The target is an RNA-binding Zn ribbon-like protein from Catenuloplanes. Its site is made mostly of loops, with a tryptophan among basic and polar residues and an acidic patch nearby.

Target sequence: MREKIPDGLALVAAFANTVDVEAGTDELADVDGLRRWLAAHGHDGPAGDAELAHVRDFRAALRDEIAAHHDQPATTPHRETATRHAEAASRHEAATQPGDGKASQPAAHHDGAAPAAQRDGAAPATQPGGDVRTGEQAGARARLNAHARGVPVRVALDLGGVRLEAAGASGVESLLGALLAELLLAERDGVWRRLKICDAETCREAFYDWSKNSSRRWCSMGVCGNRSKTRAYRVRRRES

The starting design is a three-helix, 80-residue minibinder: MSEEELDERETELTIQMFELSEEIGDLDVDQEEFSRILSEFSYVQNNPDEMTSEERVERYEKILEKLQKVHEEGLEREAQ

The two are predicted to dock like this:
Amino acid sequence: MREKIPDGLALVAAFANTVDVEAGTDELADVDGLRRWLAAHGHDGPAGDAELAHVRDFRAALRDEIAAHHDQPATTPHRETATRHAEAASRHEAATQPGDGKASQPAAHHDGAAPAAQRDGAAPATQPGGDVRTGEQAGARARLNAHARGVPVRVALDLGGVRLEAAGASGVESLLGALLAELLLAERDGVWRRLKICDAETCREAFYDWSKNSSRRWCSMGVCGNRSKTRAYRVRRRES
Amino acid sequence: MSEEELDERETELTIQMFELSEEIGDLDVDQEEFSRILSEFSYVQNNPDEMTSEERVERYEKILEKLQKVHEEGLEREAQ
Repeated sequence: MREKIPDGLALVAAFANTVDVEAGTDELADVDGLRRWLAAHGHDGPAGDAELAHVRDFRAALRDEIAAHHDQPATTPHRETATRHAEAASRHEAATQPGDGKASQPAAHHDGAAPAAQRDGAAPATQPGGDVRTGEQAGARARLNAHARGVPVRVALDLGGVRLEAAGASGVESLLGALLAELLLAERDGVWRRLKICDAETCREAFYDWSKNSSRRWCSMGVCGNRSKTRAYRVRRRES
Repeated sequence: MSEEELDERETELTIQMFELSEEIGDLDVDQEEFSRILSEFSYVQNNPDEMTSEERVERYEKILEKLQKVHEEGLEREAQ
């Protein structure tokens, strides 16, 4: 049963999944791809080689941050936390749509039964230092923050509530602002650490961990993707 | 076993281990033990050239046994 990404993480997940390691494709391979992706997600605007390099570096840092979540288990009950986040994201979406216009796209959907969330082992707020994984987290977060500097976001108030939104004029700056706003709200609401990168090196798809104990390391597609790459490699070697 | 038979067995084992790990993810289990088993599985999966196909299959069979034990313990806890 395939589980969907919560609506409040849809843009982050879609952005992280613009690279497909199994297929060997990248929606952000060149400037034209970036421009198409920006337009498709409501962030249309000019973009050249510098913007492409910046967005690709941001994607790499973001994926590294998400990958580190395997070592940072969520500490709050999954279903209750995810429900609160989805409701807040829905209020945000409703408040920002003054007419027709931009559809968020594309969402992976899954209508499966929601498993009951249950307690994880409590981890205290951490101090710096300790082991190699702590240093890797700090490195990924520091790289992500370096790309976030100067990206404008703003607080918006209306009848739907209070929300964060991108304040950049358009294009890459607008995209990065929206991604950072999604990240901030997801982290505040305790769902950020459930967004993960598949641990199979042949897959690396971003997915959401709905498991009760926040223990999944692989996406639901990781088994098939891993086998397919291995099988394709063996076929190519025999044919050469 | 032939290389084709080993590849087929490896595929079967990995499917079983992924499905079982997903089921265990919804149970109350010893998280440190489960995490260690998953780390071992991930290591073998991501380093296939460090062992022969026969060695990988043997490793996966042992990992599956460990997962089955954790799964059964989790089911027993749920029944209480």

Binder F18, L38 and F41 gather around target W218, while binder residues 24 to 27 hydrogen-bond to target K212 and N213, largely through backbone. Helix 2 also reaches target R217, D199 and E201. All structures here are predicted, and every binding outcome is computed from them rather than measured. Residues belong to the binder unless marked as the target's.

## Variant 1: F18M, S39D, Q45F

The binder bearing F18M, S39D and Q45F is predicted to far outperform the starting design. In a shifted pose, M18 keeps target W218 and adds target M221 and C224. D39 turns a hydrogen bond with target R217 into a salt bridge, and F45 trades a hydrogen bond to target W218 for nonpolar contact with target A200. Any of these could contribute, and all three pass into the parent sequence, on which further swaps are made.

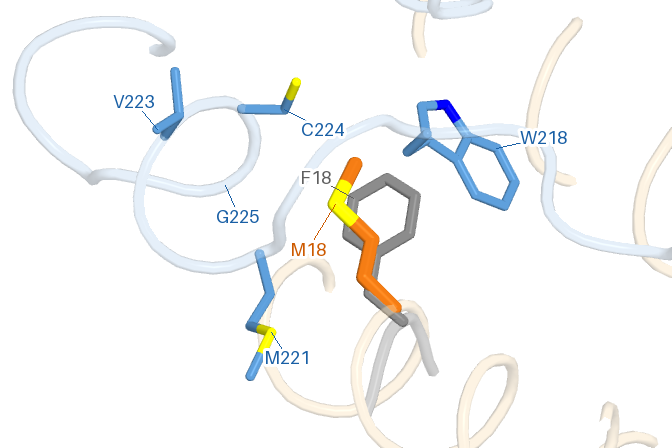
F18M beside target W218, M221 and C224, with the old side chain gray, the new one orange and target residues blue. Only one of the repeated predictions is pictured each time, with dashes for its possible hydrogen bonds; the text follows the consensus of the predictions, so the two can differ.

## Variant 2: D7N, D26Y, F45K

Together, D7N, D26Y and F45K are predicted to be strongly affinity-reducing. No reliable pose emerges, so only the old contacts offer clues. D7 has no steady partner in the parent, but D26 hydrogen-bonds to the backbone of target K212, and F45 covers target A200, probably a poor neighbor for a charged lysine.

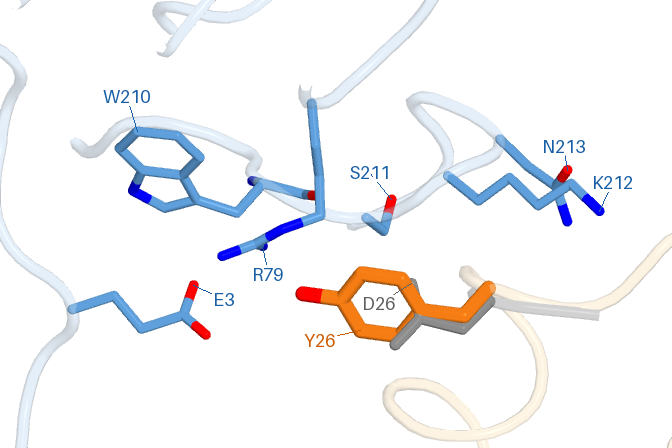
D26Y laid onto the parent's pose, near target W210, S211, K212 and N213.

## Variant 3: F34H, E50K, S53A

F34H, E50K and S53A leave the modelled hold on the target tighter. H34 only grazes target S215, where F34 packed, and positions 50 and 53 have no steady contact before or after. The binder shifts, pairing D7 with target K229 while M18 leaves target M221 and C224. These contacts do not clearly explain the gain. The three swaps join the parent sequence.

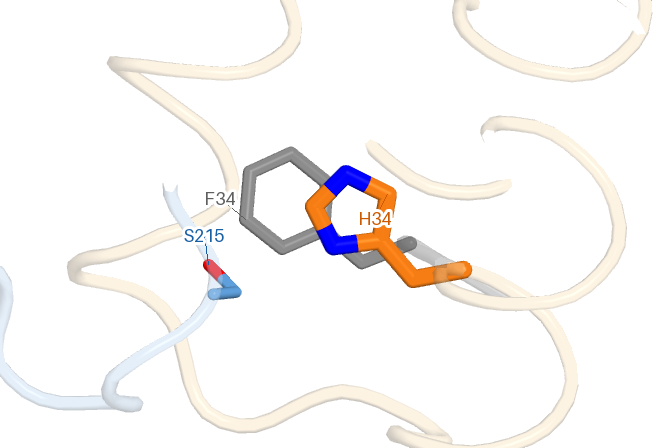
F34H beside target S215.

## Variant 4: Q31T, S35Y, S42R

The Q31T, S35Y and S42R form is expected to grip far less tightly than the parent. T31 nearly loses target N213. Y35 gains contacts including target H70, P73 and K196, but gives up serine's hydrogen bonding to target R217. R42 forms a salt bridge with target D199 yet brings positive charge close to target R217. The new contacts apparently fail to repay these costs.

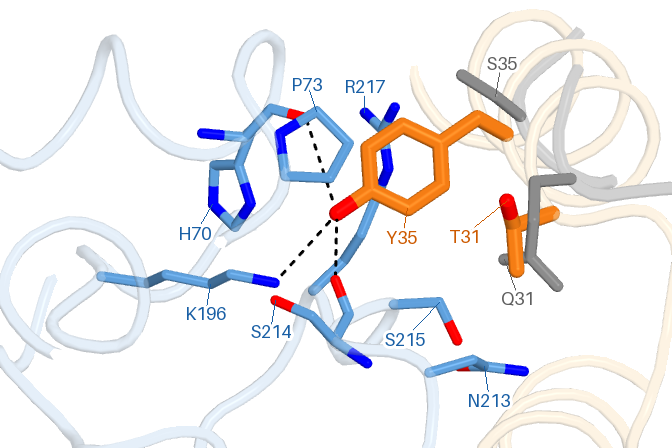
S35Y and Q31T among target H70, P73, K196, N213 and R217.

## Variant 5: T11D, T14Y, M18T

With T11D, T14Y and M18T, the binder underperforms the parent in the prediction. D11 finds a salt bridge with target R231, but D7 loses its own with target K229, and Y14 only brushes the surface. T18 meets target M221 instead of target W218 and V223, perhaps because threonine lacks methionine's reach.

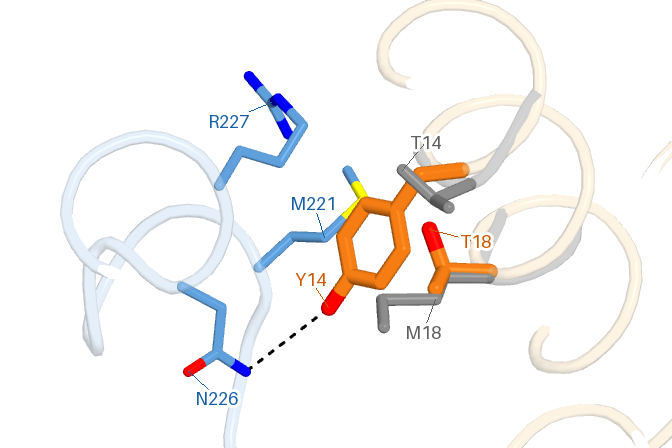
M18T and T14Y near target M221, N226 and R227, with the parent laid onto the new pose.

## Variant 6: D7N, M18I, E22I

The computed effect of D7N, M18I and E22I is a large drop in affinity. The binder cannot be placed with confidence, so explanations are tentative. N7 lacks the charge that paired with target K229, and branched isoleucine may fit target W218 and V223 less well than methionine. I22 also removes an acid from the fringe of target R216.

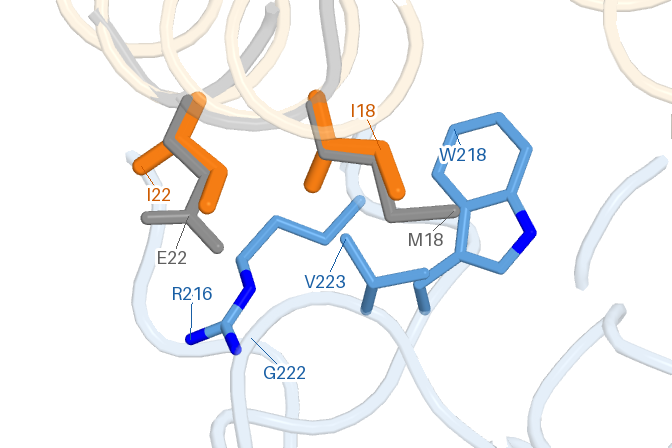
M18I and E22I laid onto the parent's pose, near target R216, W218 and V223.

## Variant 7: I15W, E22Q, D26Q

I15W, E22Q and D26Q leave the predicted hold much looser. As the pose moves, W15 lies against target G225 and N226 rather than target T230 and Y233, and Q22 meets target M221. Q26 loses the hydrogen bond to the backbone of target K212, and D7 parts from target K229. Those polar losses may outweigh the new packing.

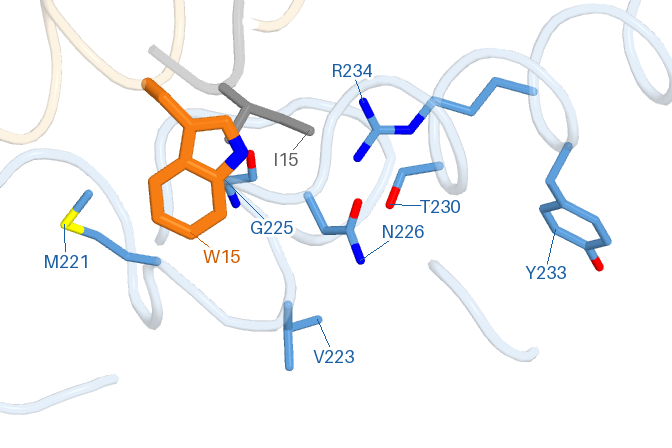
I15W among target G225, N226, T230 and Y233.

## Variant 8: E12D, M18Q, L38A

The form carrying E12D, M18Q and L38A is predicted to grip far more weakly, and it yields no trustworthy pose. In the parent, E12 rests on target Y233, while M18 and L38 meet target W218. Making one of that pair polar and truncating the other plausibly strips the tryptophan of its nonpolar cover.

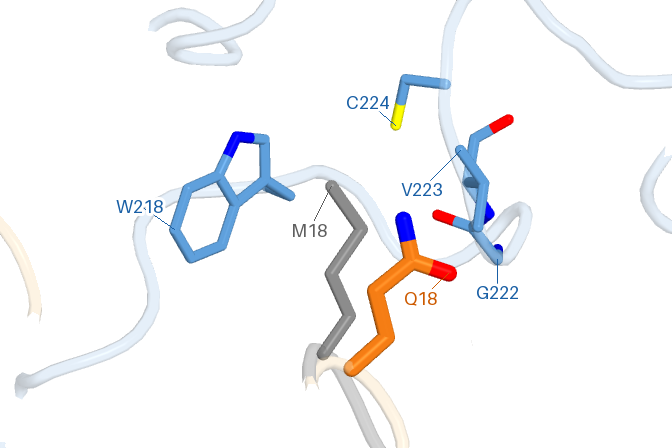
M18Q laid onto the parent's pose, near target W218, V223 and C224.

## Variant 9: M17G

The binder bearing M17G alone outperforms the parent in predicted binding. Neither residue has a steady target contact, so the gain belongs to this swap but has no direct contact explanation. Glycine may let helix 1 settle differently: the pose shifts, and D7 and T11 leave target K229 for target R231 and R227, respectively. M17G joins the parent sequence.

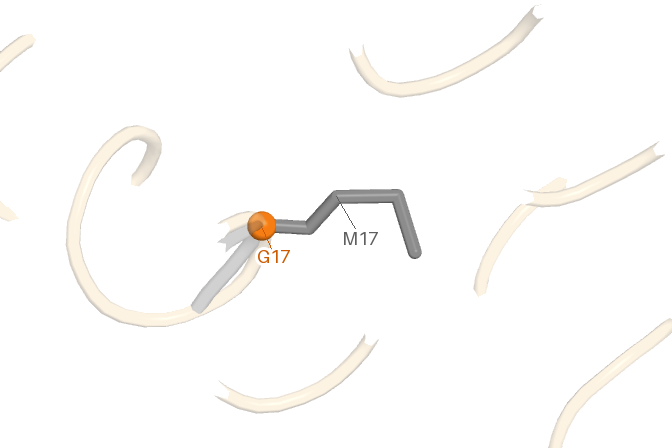
M17G with the parent laid onto the new pose and no target residue close enough to draw.

## Variant 10: I15T, F41L, F45W

I15T, F41L and F45W are computed to be strongly affinity-reducing. The partners are unchanged: position 15 has none, L41 still meets target W218, and W45 still meets target A200. Contacts alone therefore do not explain the loss, though leucine may cover less of the target's ring and tryptophan may be too bulky at 45.

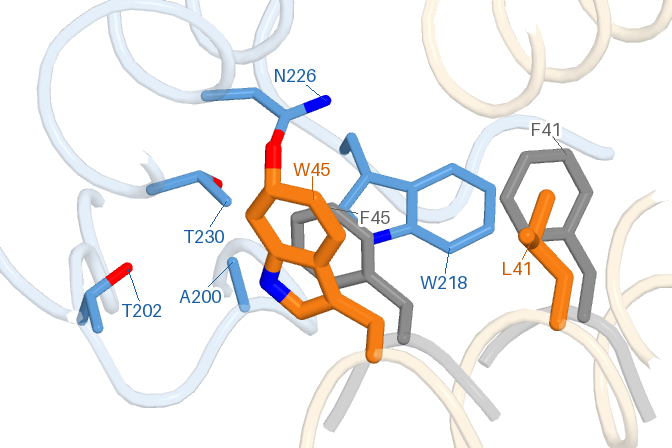
F45W and F41L near target A200, T202 and W218.

## Variant 11: M18Y, D39Q, F45Q

M18Y, D39Q and F45Q loosen the modelled hold greatly. Y18 contacts target W218 and M221, and Q45 keeps target A200 while regaining its hydrogen bond to target W218. The clearest damage is at target R217, which loses the salt bridge from D39 and the hydrogen bonding from S35. That suggests an acid is useful at 39, although the swap is not isolated.

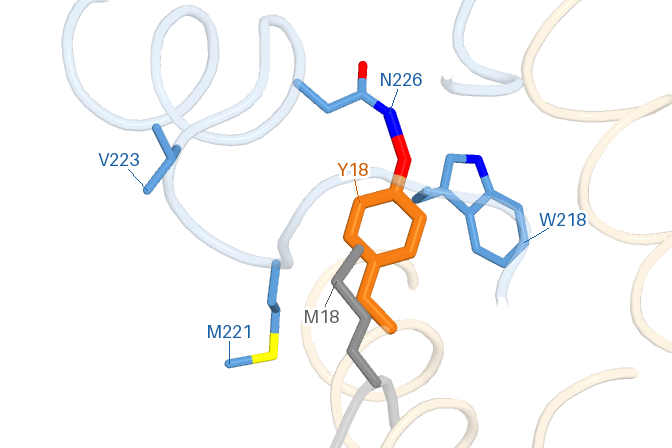
M18Y beside target W218, M221 and V223.

## Variant 12: L38M, D39A, F41Y

The L38M, D39A and F41Y form is expected to grip much less tightly. M38 and Y41 stay on target W218, but target R217 is largely abandoned: M38 no longer lies against it, A39 cannot pair with its charge, and S35 lets go. New packing elsewhere, including E8 on target Y233, seems insufficient to compensate.

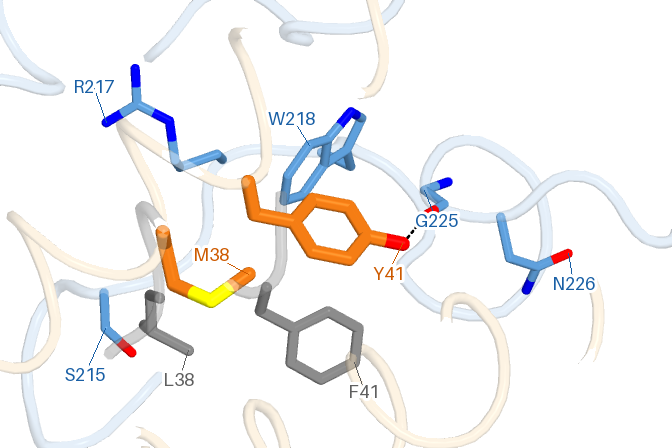
L38M and F41Y near target S215, R217 and W218.

## Variant 13: E22L, D26N, N46D

The binder with E22L, D26N and N46D is predicted to fall far short of the parent, with no dependable pose. N46 normally hydrogen-bonds to the backbone of target D199 and E201. Aspartate lacks its amide donor and would bring negative charge to an acidic patch. The other swaps remove acids near target R216 and K212, which may add to the loss.

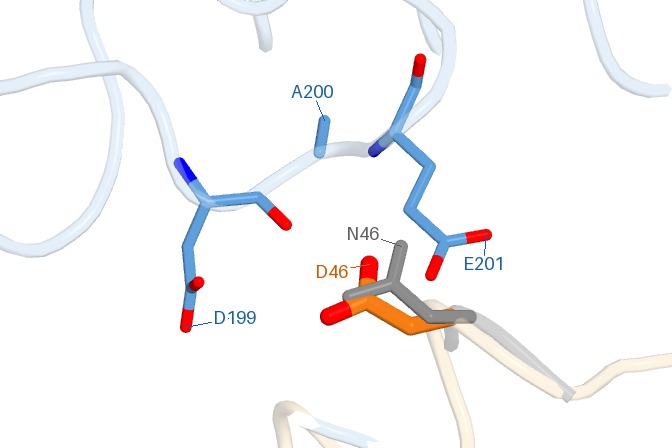
N46D laid onto the parent's pose, beside target D199, A200 and E201.

## Variant 14: E22R, D26L, Q31E

For E22R, D26L and Q31E, the prediction is sharply reduced affinity. The binder's placement is again uncertain. Judging from the parent, R22 would face like charge at target R216, the L26 side chain cannot hydrogen-bond to target K212, and E31 replaces an amide that bonds with target N213.

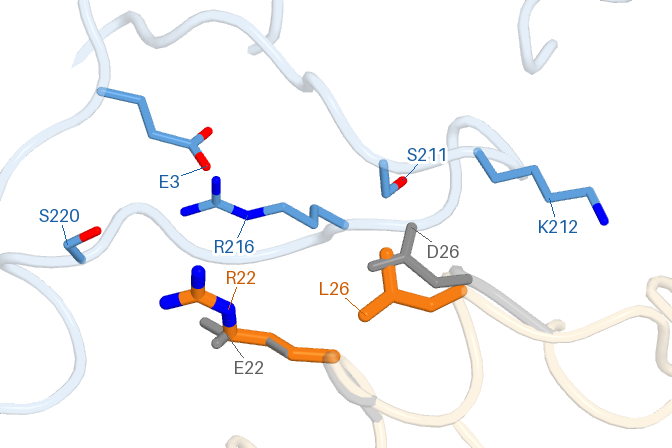
E22R and D26L laid onto the parent's pose, near target S211, K212 and R216.

## Variant 15: I15W, G25D, L27T

I15W, G25D and L27T leave the computed hold looser. W15 gains packing around target M221 and N226, and T27 preserves the backbone bond to target N213. D25 adds contacts with target S215 and R216 but loses glycine's backbone pairing with target K212. A side chain here may disturb the close fit at the end of helix 1.

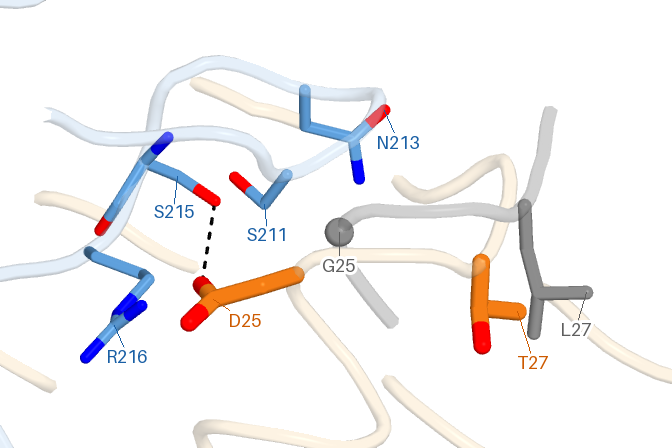
G25D and L27T beside target N213, S215 and R216.

## Variant 16: E22Q, Y43Q, N46K

The E22Q, Y43Q and N46K form is predicted to grip far less tightly. Q22 settles against target R216, and position 43 remains without a steady partner. K46 makes a salt bridge with target D199 but gives up hydrogen bonding to the backbone of target D199 and E201. Asparagine's fit may matter more here than complementary charge.

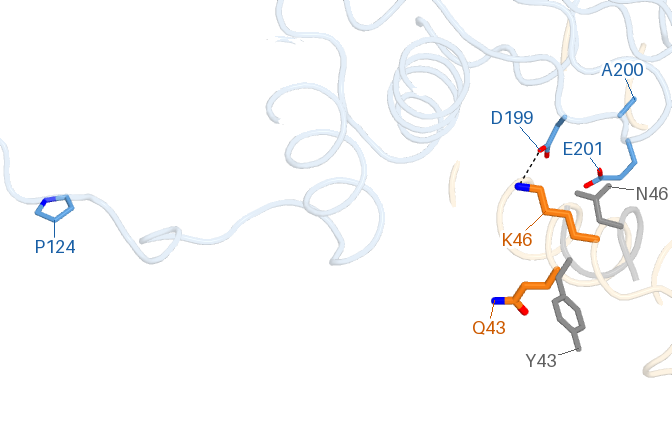
N46K and Y43Q near target D199, A200 and E201.

## What the target wants

The best design is variant 9, which carries F18M, S39D, Q45F, F34H, E50K, S53A and M17G. It has a confidently modelled interface and is predicted to bind far better than the start.

Its sequence: MSEEELDERETELTIQGMELSEEIGDLDVDQEEHSRILDEFSYVFNNPDKMTAEERVERYEKILEKLQKVHEEGLEREAQ

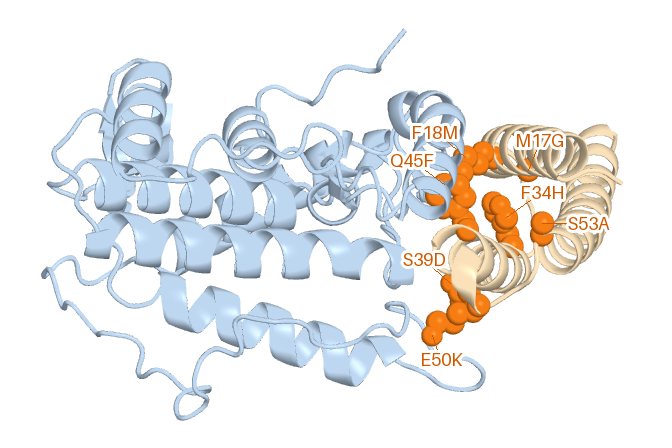
The whole final complex, with the target pale blue, the binder pale orange and side chains that differ from the start as orange spheres.

The predictions favor nonpolar cover for target W218 from M18, L38 and F41, with phenylalanine at 45 against target A200. For target R217, they favor a small hydrogen-bonding serine at 35 and an acid at 39. The acidic loop at target D199 to E201 suits neutral polar S42 and N46. Target K212 and N213 suit a close backbone fit along residues 24 to 27, with glycine at 25, aspartate at 26 and support from Q31.

The predictions disfavor sets of swaps that remove the acid at 26 or 39, put charge at 42, 45 or 46, or shrink the side chains around target W218. Extra bulk that adds contacts while displacing hydrogen bonds also fares poorly. These preferences are inferred from grouped swaps. Only M17G is tested alone, and it shows that a position with no steady target contact can still improve predicted binding.